# Interface changes in an antibody Fv against a CBS domain-containing protein

The starting design is an antibody Fv directed at a CBS domain-containing protein from the Terrabacteria group. Its heavy chain (HC) wraps two loops around a target helix, while its third loop and the light chain (LC) cover the neighbouring surface. All structures are models, and all binding effects are predicted from them rather than measured.

Target: MSPRAAWRLESLGFTQVFDYTAGKADWFAFGLPAEGKLAELPRAGEAARRDVPTCRLTERVGDVRTRVEAAGWDTCLVVNEEGVVLGRLRAEALGADAAALVETIMEPGPTTIRPNTLLEAITTRMQARKVDSVVVSTSDGRLVGVLFRSDAARRLADVQGASEGGV

Starting design: VH: EVQLVQSGAEVKKPGESLKISCKGSGYTSTIGFIGWVRQMPGKGLEWMGIIFIVDSITRYSPSFQGQVTISADKSITTAYLQWSSLKASDTAMYYCARLRRSGGEVELHWGQGTLVTVSS VL: DIVMTQTPLSSPVTLGQPASISCRSSQSLDVPGVPPSLYWLQQRPGQPPRLLIYEASIRASGVPDRFSGSGAGTDFTLKISRVEAEDVGVYYCMQRDPATWTFGGGTKVEIK

Numbering is sequential along each chain, and residues without an HC or LC label belong to the target. HC I31, HC F33 and HC F52 rest on the helix spanning R65 to A70, and LC R96 hydrogen-bonds to the A70 backbone. Salt bridges join HC D55 to R65, HC R100 to D74, and LC E55 to R49. HC R101 lies against W73, F148 and the like-charged R49. Each mutant is built on the best design so far, the incumbent, and compared with it.

## HC S29Y + HC F52L + HC D55S + LC S37G

These changes make predicted binding much weaker. They remove the HC D55 salt bridge to R65 and the HC F52 ring that covers T66, E69 and A70. The other replaced residues make little or no contact, so the loss plausibly arises at the helix, although the mutant has no reliable pose to confirm this.

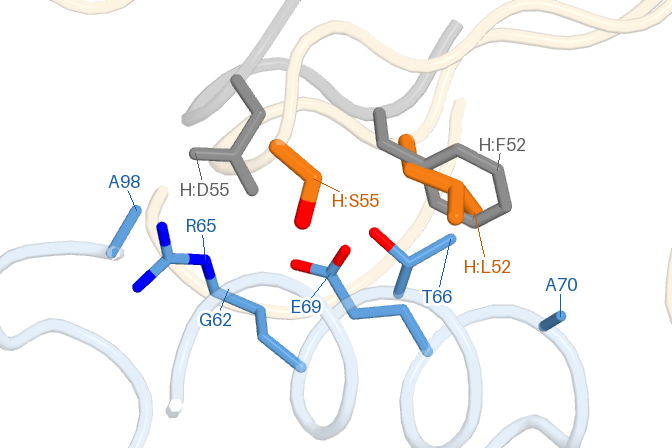
HC F52L + HC D55S overlaid on the earlier pose near R65, T66, E69 and A70, with old side chains gray, new ones orange and target residues blue. The close-ups each come from a single predicted structure, whose polar contacts are dashed; some don't hold up in repeat predictions, and the text doesn't count them.

## LC R96K + LC P98E

This pair yields a tighter predicted binder and becomes the incumbent. LC K96 keeps the hydrogen bond to the A70 backbone, as suits another long, positive donor. LC E98 only grazes A70, where proline had packed, and HC I31 loses its packing on A91. These contacts do not explain the gain.

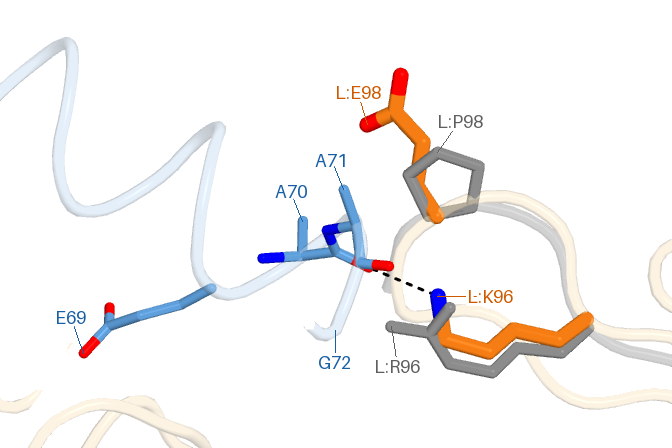
LC R96K + LC P98E beside E69, A70, A71 and G72.

## HC T30S + HC G32K + HC F52T + HC V54A

Introduced together, these changes give a predicted affinity that is severely compromised. No dependable pose emerges. HC G32 had hydrogen-bonded to E69 through its backbone, a close approach that lysine may obstruct. Smaller side chains at HC 52 and HC 54 also offer the helix less nonpolar surface.

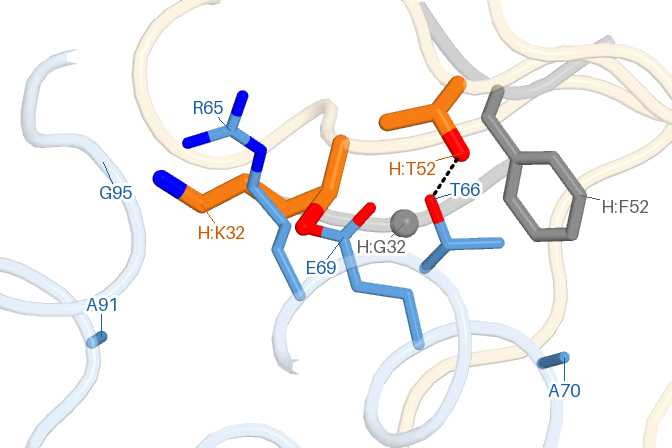
HC F52T + HC G32K near R65, T66, E69 and A70.

## HC D55Q + HC R59M + HC E105Y

These heavy-chain changes greatly weaken modelled binding, and the pose is uncertain. Glutamine at HC 55 can form hydrogen bonds but lacks the charge that paired with R65. HC R59 had only skimmed T66 and A70, and HC E105 had skimmed S150 and R154, though their replacement may also matter.

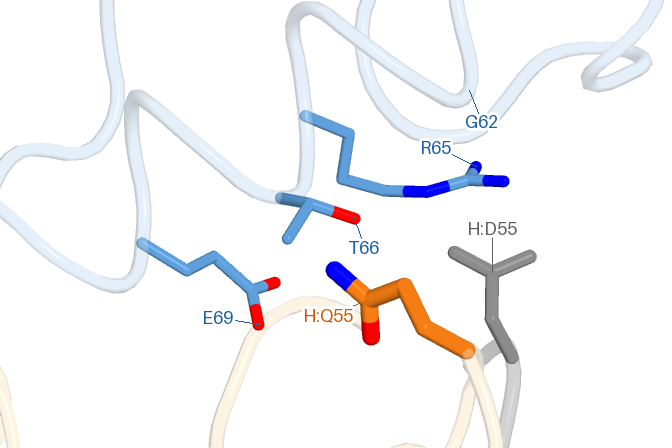
HC D55Q with G62, R65, T66 and E69.

## HC F52L + HC V54L + LC S57F + LC A99T

If tested, this mutant should come out ahead of the incumbent, and it is carried forward. HC L52 keeps only the T66 packing, HC L54 and LC T99 retain their positions' contacts with R65 and A70 respectively, and LC F57 makes no steady contact.

Nearby, HC F33 gains packing on A70 and HC I57 on T66. HC R100 switches its salt bridge from D74 to E69, while HC G32 loses its bond to E69 and HC D55 no longer sits close to that like charge. A better overall fit to the helix may explain the gain. Leucine at HC 52, also present in the first mutant, is evidently acceptable in this setting.

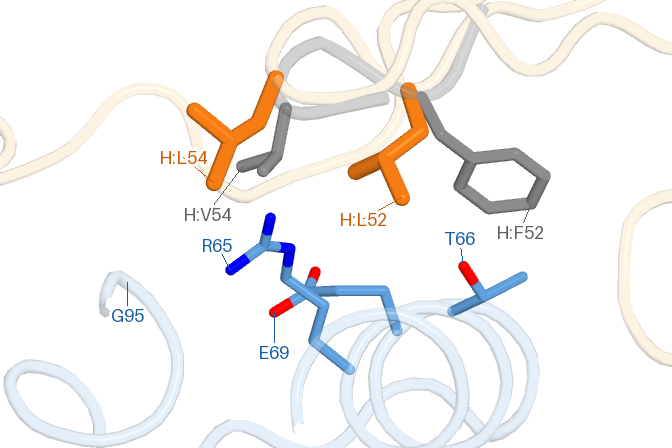
HC F52L + HC V54L near R65, T66 and E69, with the old binder overlaid on the new pose.

## HC L52E + HC L54I + HC R101G

This combination makes computed binding much weaker, with no trustworthy pose. Glycine removes the HC R101 side chain that lay against R49, W73 and F148. Glutamate replaces a nonpolar contact with T66 and may be repelled by E69, while isoleucine alters the shape presented to R65.

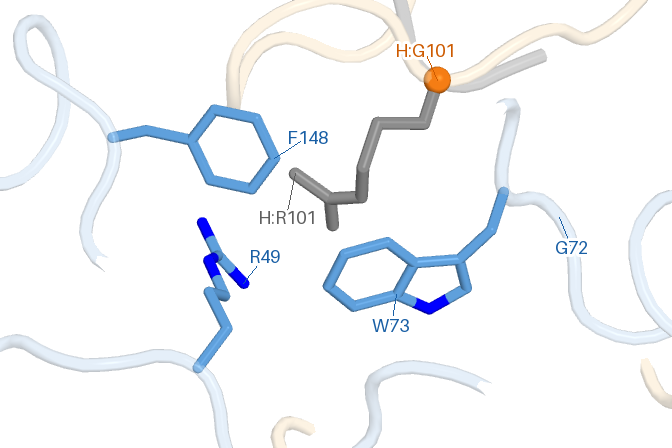
HC R101G overlaid on the earlier pose beside R49, G72, W73 and F148.

## HC I31L + HC L52N + HC L54I + HC D55S

Applied to the incumbent, these changes yield a far looser predicted binder that cannot be placed reliably. All affect residues facing the helix. The R65 salt bridge is removed, the T66 contact turns polar, and HC I31, which fitted against E69, L94 and G95, changes its branching.

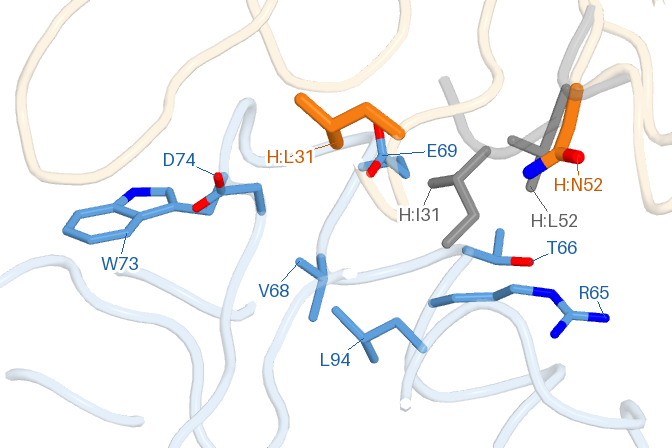
HC I31L + HC L52N overlaid on the earlier pose near T66, E69 and L94.

## HC L54Q + HC R100H + HC R101N + LC P35Y

With these changes, expected affinity is badly compromised and the pose is unresolved. Histidine is shorter than arginine and mostly neutral, so it is unlikely to keep the HC R100 bridge to E69. Asparagine likewise lacks the reach of HC R101 toward W73 and F148. The changes facing R65 and R49 may add to the loss.

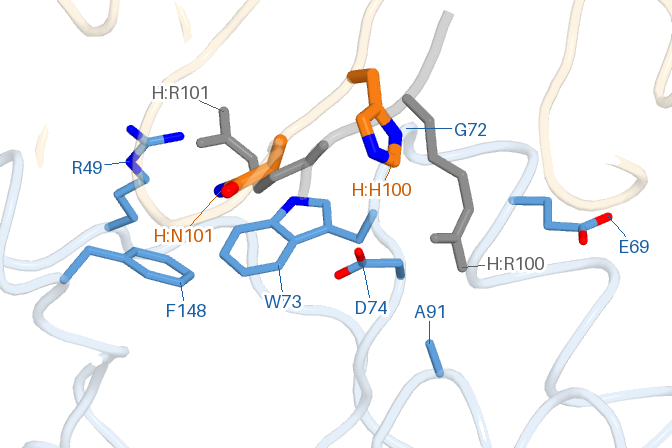
HC R100H + HC R101N among R49, E69, W73, D74 and F148.

## HC R100A + LC V34I + LC E98D

These loop changes sharply weaken predicted binding. HC A100 loses the arginine's bridge to E69 and packing on D74, and HC F33 loses its packing on A70. LC I34 still meets D51 and LC D98 still grazes A70, making the missing arginine the likeliest cause.

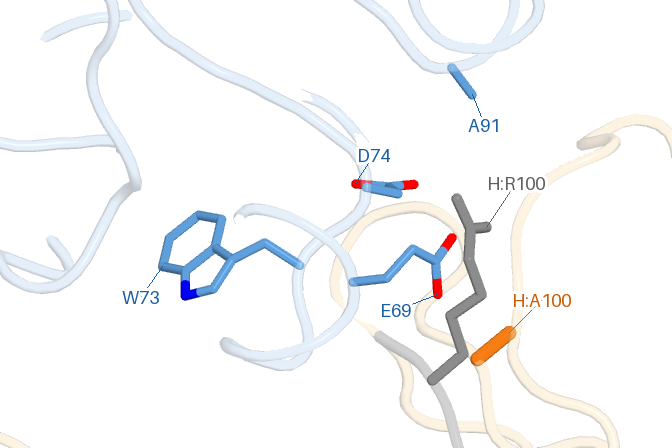
HC R100A near E69, W73, D74 and A91.

## HC G32M + HC I57A + LC K96R

This mutant is expected to fall far behind the incumbent, and its pose is doubtful. Arginine at LC 96 already bonded to A70 in the starting design, so suspicion falls on the heavy chain. Alanine trims the side chain resting on T66, and methionine, like lysine earlier, may crowd HC 32 against E69.

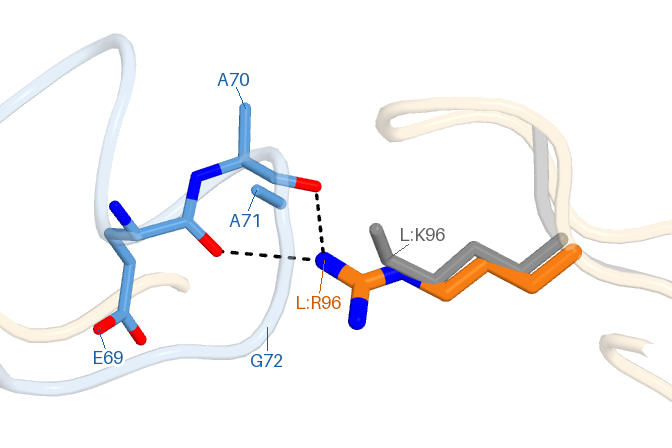
LC K96R beside E69, A70, A71 and G72.

## HC D55W + LC P32E + LC E55G + LC E98H

These changes make modelled binding much weaker and leave no convincing pose. The acidic partners of both R65 and R49 disappear, which probably matters more than the changes at LC 32 and LC 98, where contact was absent or marginal.

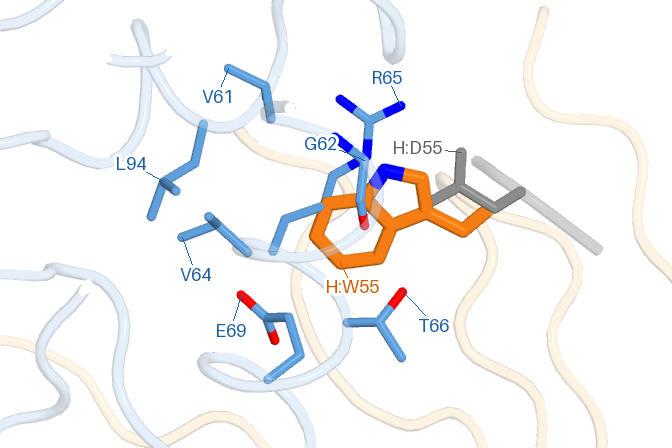
HC D55W overlaid on the earlier pose near G62, R65, T66 and E69.

## HC G103S + LC P32G + LC Y54L + LC K96P

This set yields a much looser predicted binder, again without a settled pose. Proline cannot donate the hydrogen bond that LC K96 gave to A70. Serine may also disturb the turn that let the HC G103 backbone bond to D74. The remaining positions had little or no contact.

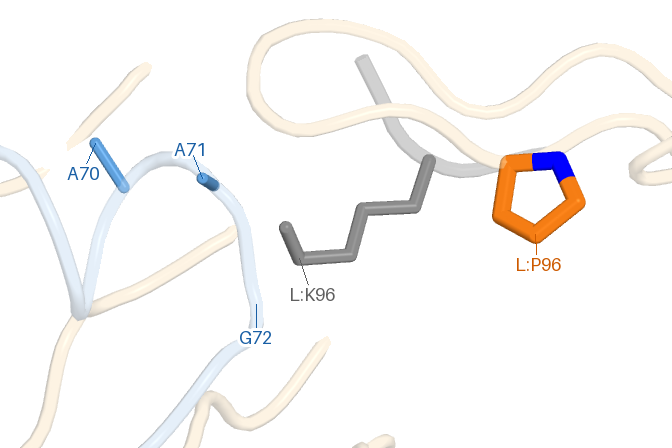
LC K96P beside A70, A71 and G72.

## HC I31T + HC D55S + HC L108F + LC V34I

Introduced into the incumbent, these changes give a greatly reduced computed affinity. HC T31 contacts D74 instead of E69, L94 and G95, and HC S55 trades the R65 salt bridge for hydrogen bonds to T66 and E69. HC L52 shifts from T66 to A70, HC R100 bridges to D74 instead of E69, and HC G103 loses its bond. The new polar contacts apparently do not compensate. Contacts at HC 108 and LC 34 are unaffected.

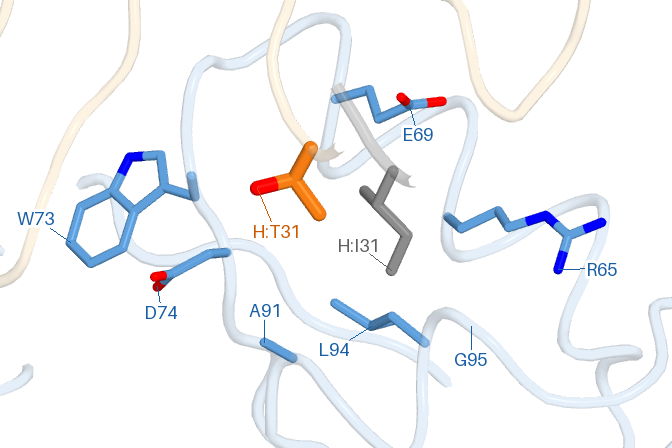
HC I31T near E69, D74, L94 and G95.

## HC I57V + LC G33F + LC D97S

These loop changes strengthen predicted binding, and the mutant becomes the incumbent. Where glycine only brushed R50, LC F33 packs against it and forms a backbone-to-backbone hydrogen bond. Aromatic rings suit arginine's long side chain and flat, charged tip. LC P35 also settles onto R49, and HC R101 gains a hydrogen bond to the G72 backbone while losing its W73 packing. HC V57 has less contact with T66 and LC S97 has no steady partner, so the new hold on R49 and R50 is the probable source of the gain.

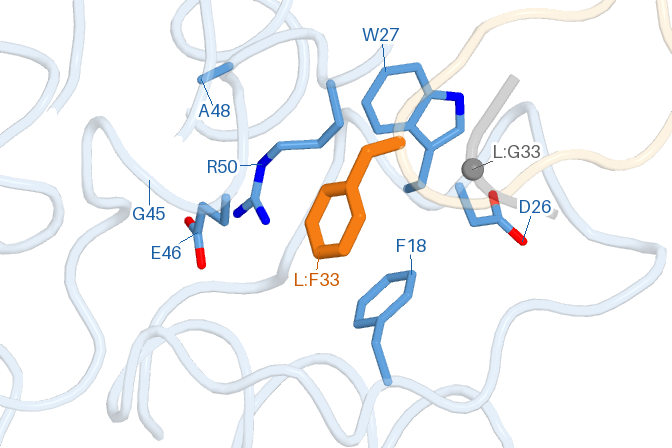
LC G33F near G45, E46, A48 and R50.

## LC F33G + LC P35R

If tested, this pair should come out behind the incumbent. Restoring glycine gives up the packing and hydrogen bond at R50, while LC R35 replaces packing on R49 with a like charge. Elsewhere, HC I31 loses E69 and L94, and HC R101 rearranges. The result supports a role for this light-chain loop without separating the two changes.

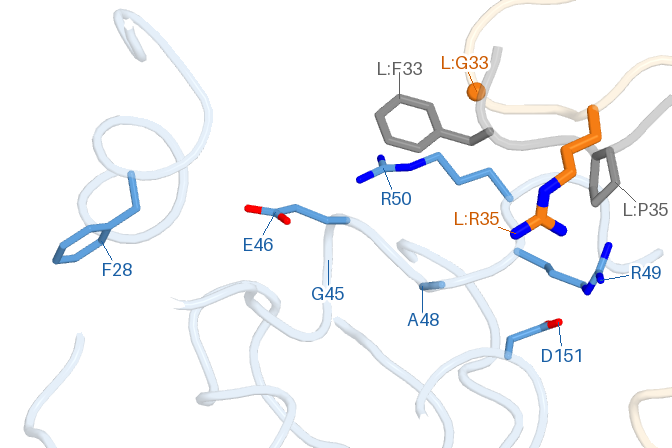
LC F33G + LC P35R beside A48, R49 and R50.

## HC V57A + HC R100F

This pair makes predicted binding weaker. HC F100 rests on D74 but cannot form the salt bridge to E69. HC G32 regains its bond to E69, and HC I31 loses G95. Since HC A57 grazes T66 much as valine did, the lost charge is the more likely cause.

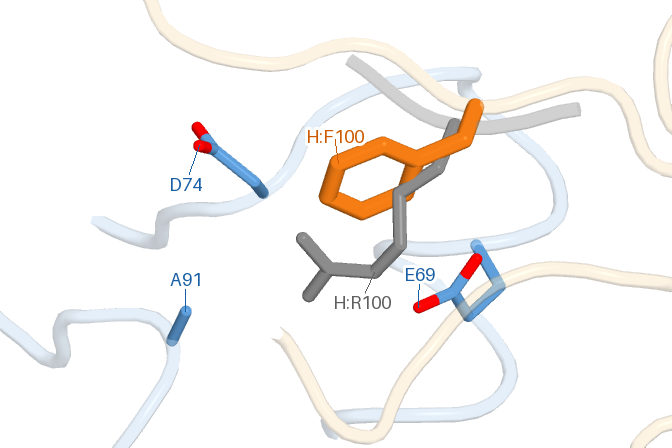
HC R100F with E69, D74 and A91.

## The resulting design

The best design carries HC F52L + HC V54L + HC I57V + LC G33F + LC S57F + LC R96K + LC D97S + LC P98E + LC A99T. It is predicted to bind far better than the start, with a confidently modelled interface.

Final design: VH: EVQLVQSGAEVKKPGESLKISCKGSGYTSTIGFIGWVRQMPGKGLEWMGIILILDSVTRYSPSFQGQVTISADKSITTAYLQWSSLKASDTAMYYCARLRRSGGEVELHWGQGTLVTVSS VL: DIVMTQTPLSSPVTLGQPASISCRSSQSLDVPFVPPSLYWLQQRPGQPPRLLIYEAFIRASGVPDRFSGSGAGTDFTLKISRVEAEDVGVYYCMQKSETTWTFGGGTKVEIK

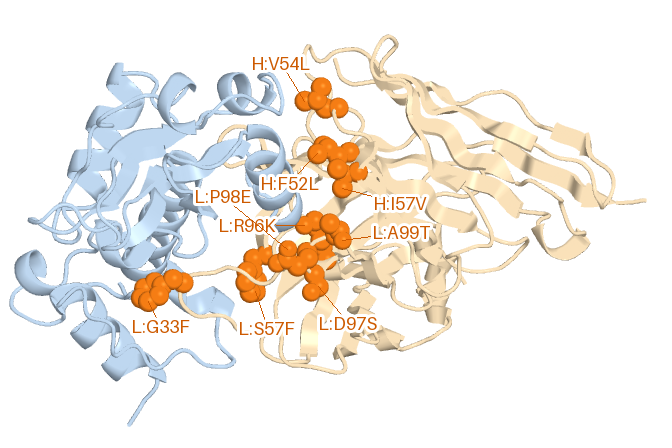
The final complex, with the target pale blue, the binder pale orange and side chains that differ from the start as orange spheres.

## What the predictions favor

Because every mutant combines changes, preferences at single positions are inferences. Along the helix, the predictions favor complementary charges, with aspartate at HC 55 for R65 and arginine at HC 100 for E69. Nonpolar HC I31, HC F33 and HC L54 pack around them, and a donor such as LC K96 reaches the A70 backbone. Beyond the helix, they favor a long donor at HC 101 for G72, an acid at LC 55 for R49, and an aromatic at LC 33 against R50, supported by nonpolar LC V34 and LC P35.

The predictions disfavor mutants that remove these salt bridges, shorten HC R101, put bulk at HC 32, make HC 31 or HC 52 polar, or add positive charge at LC 35 beside R49.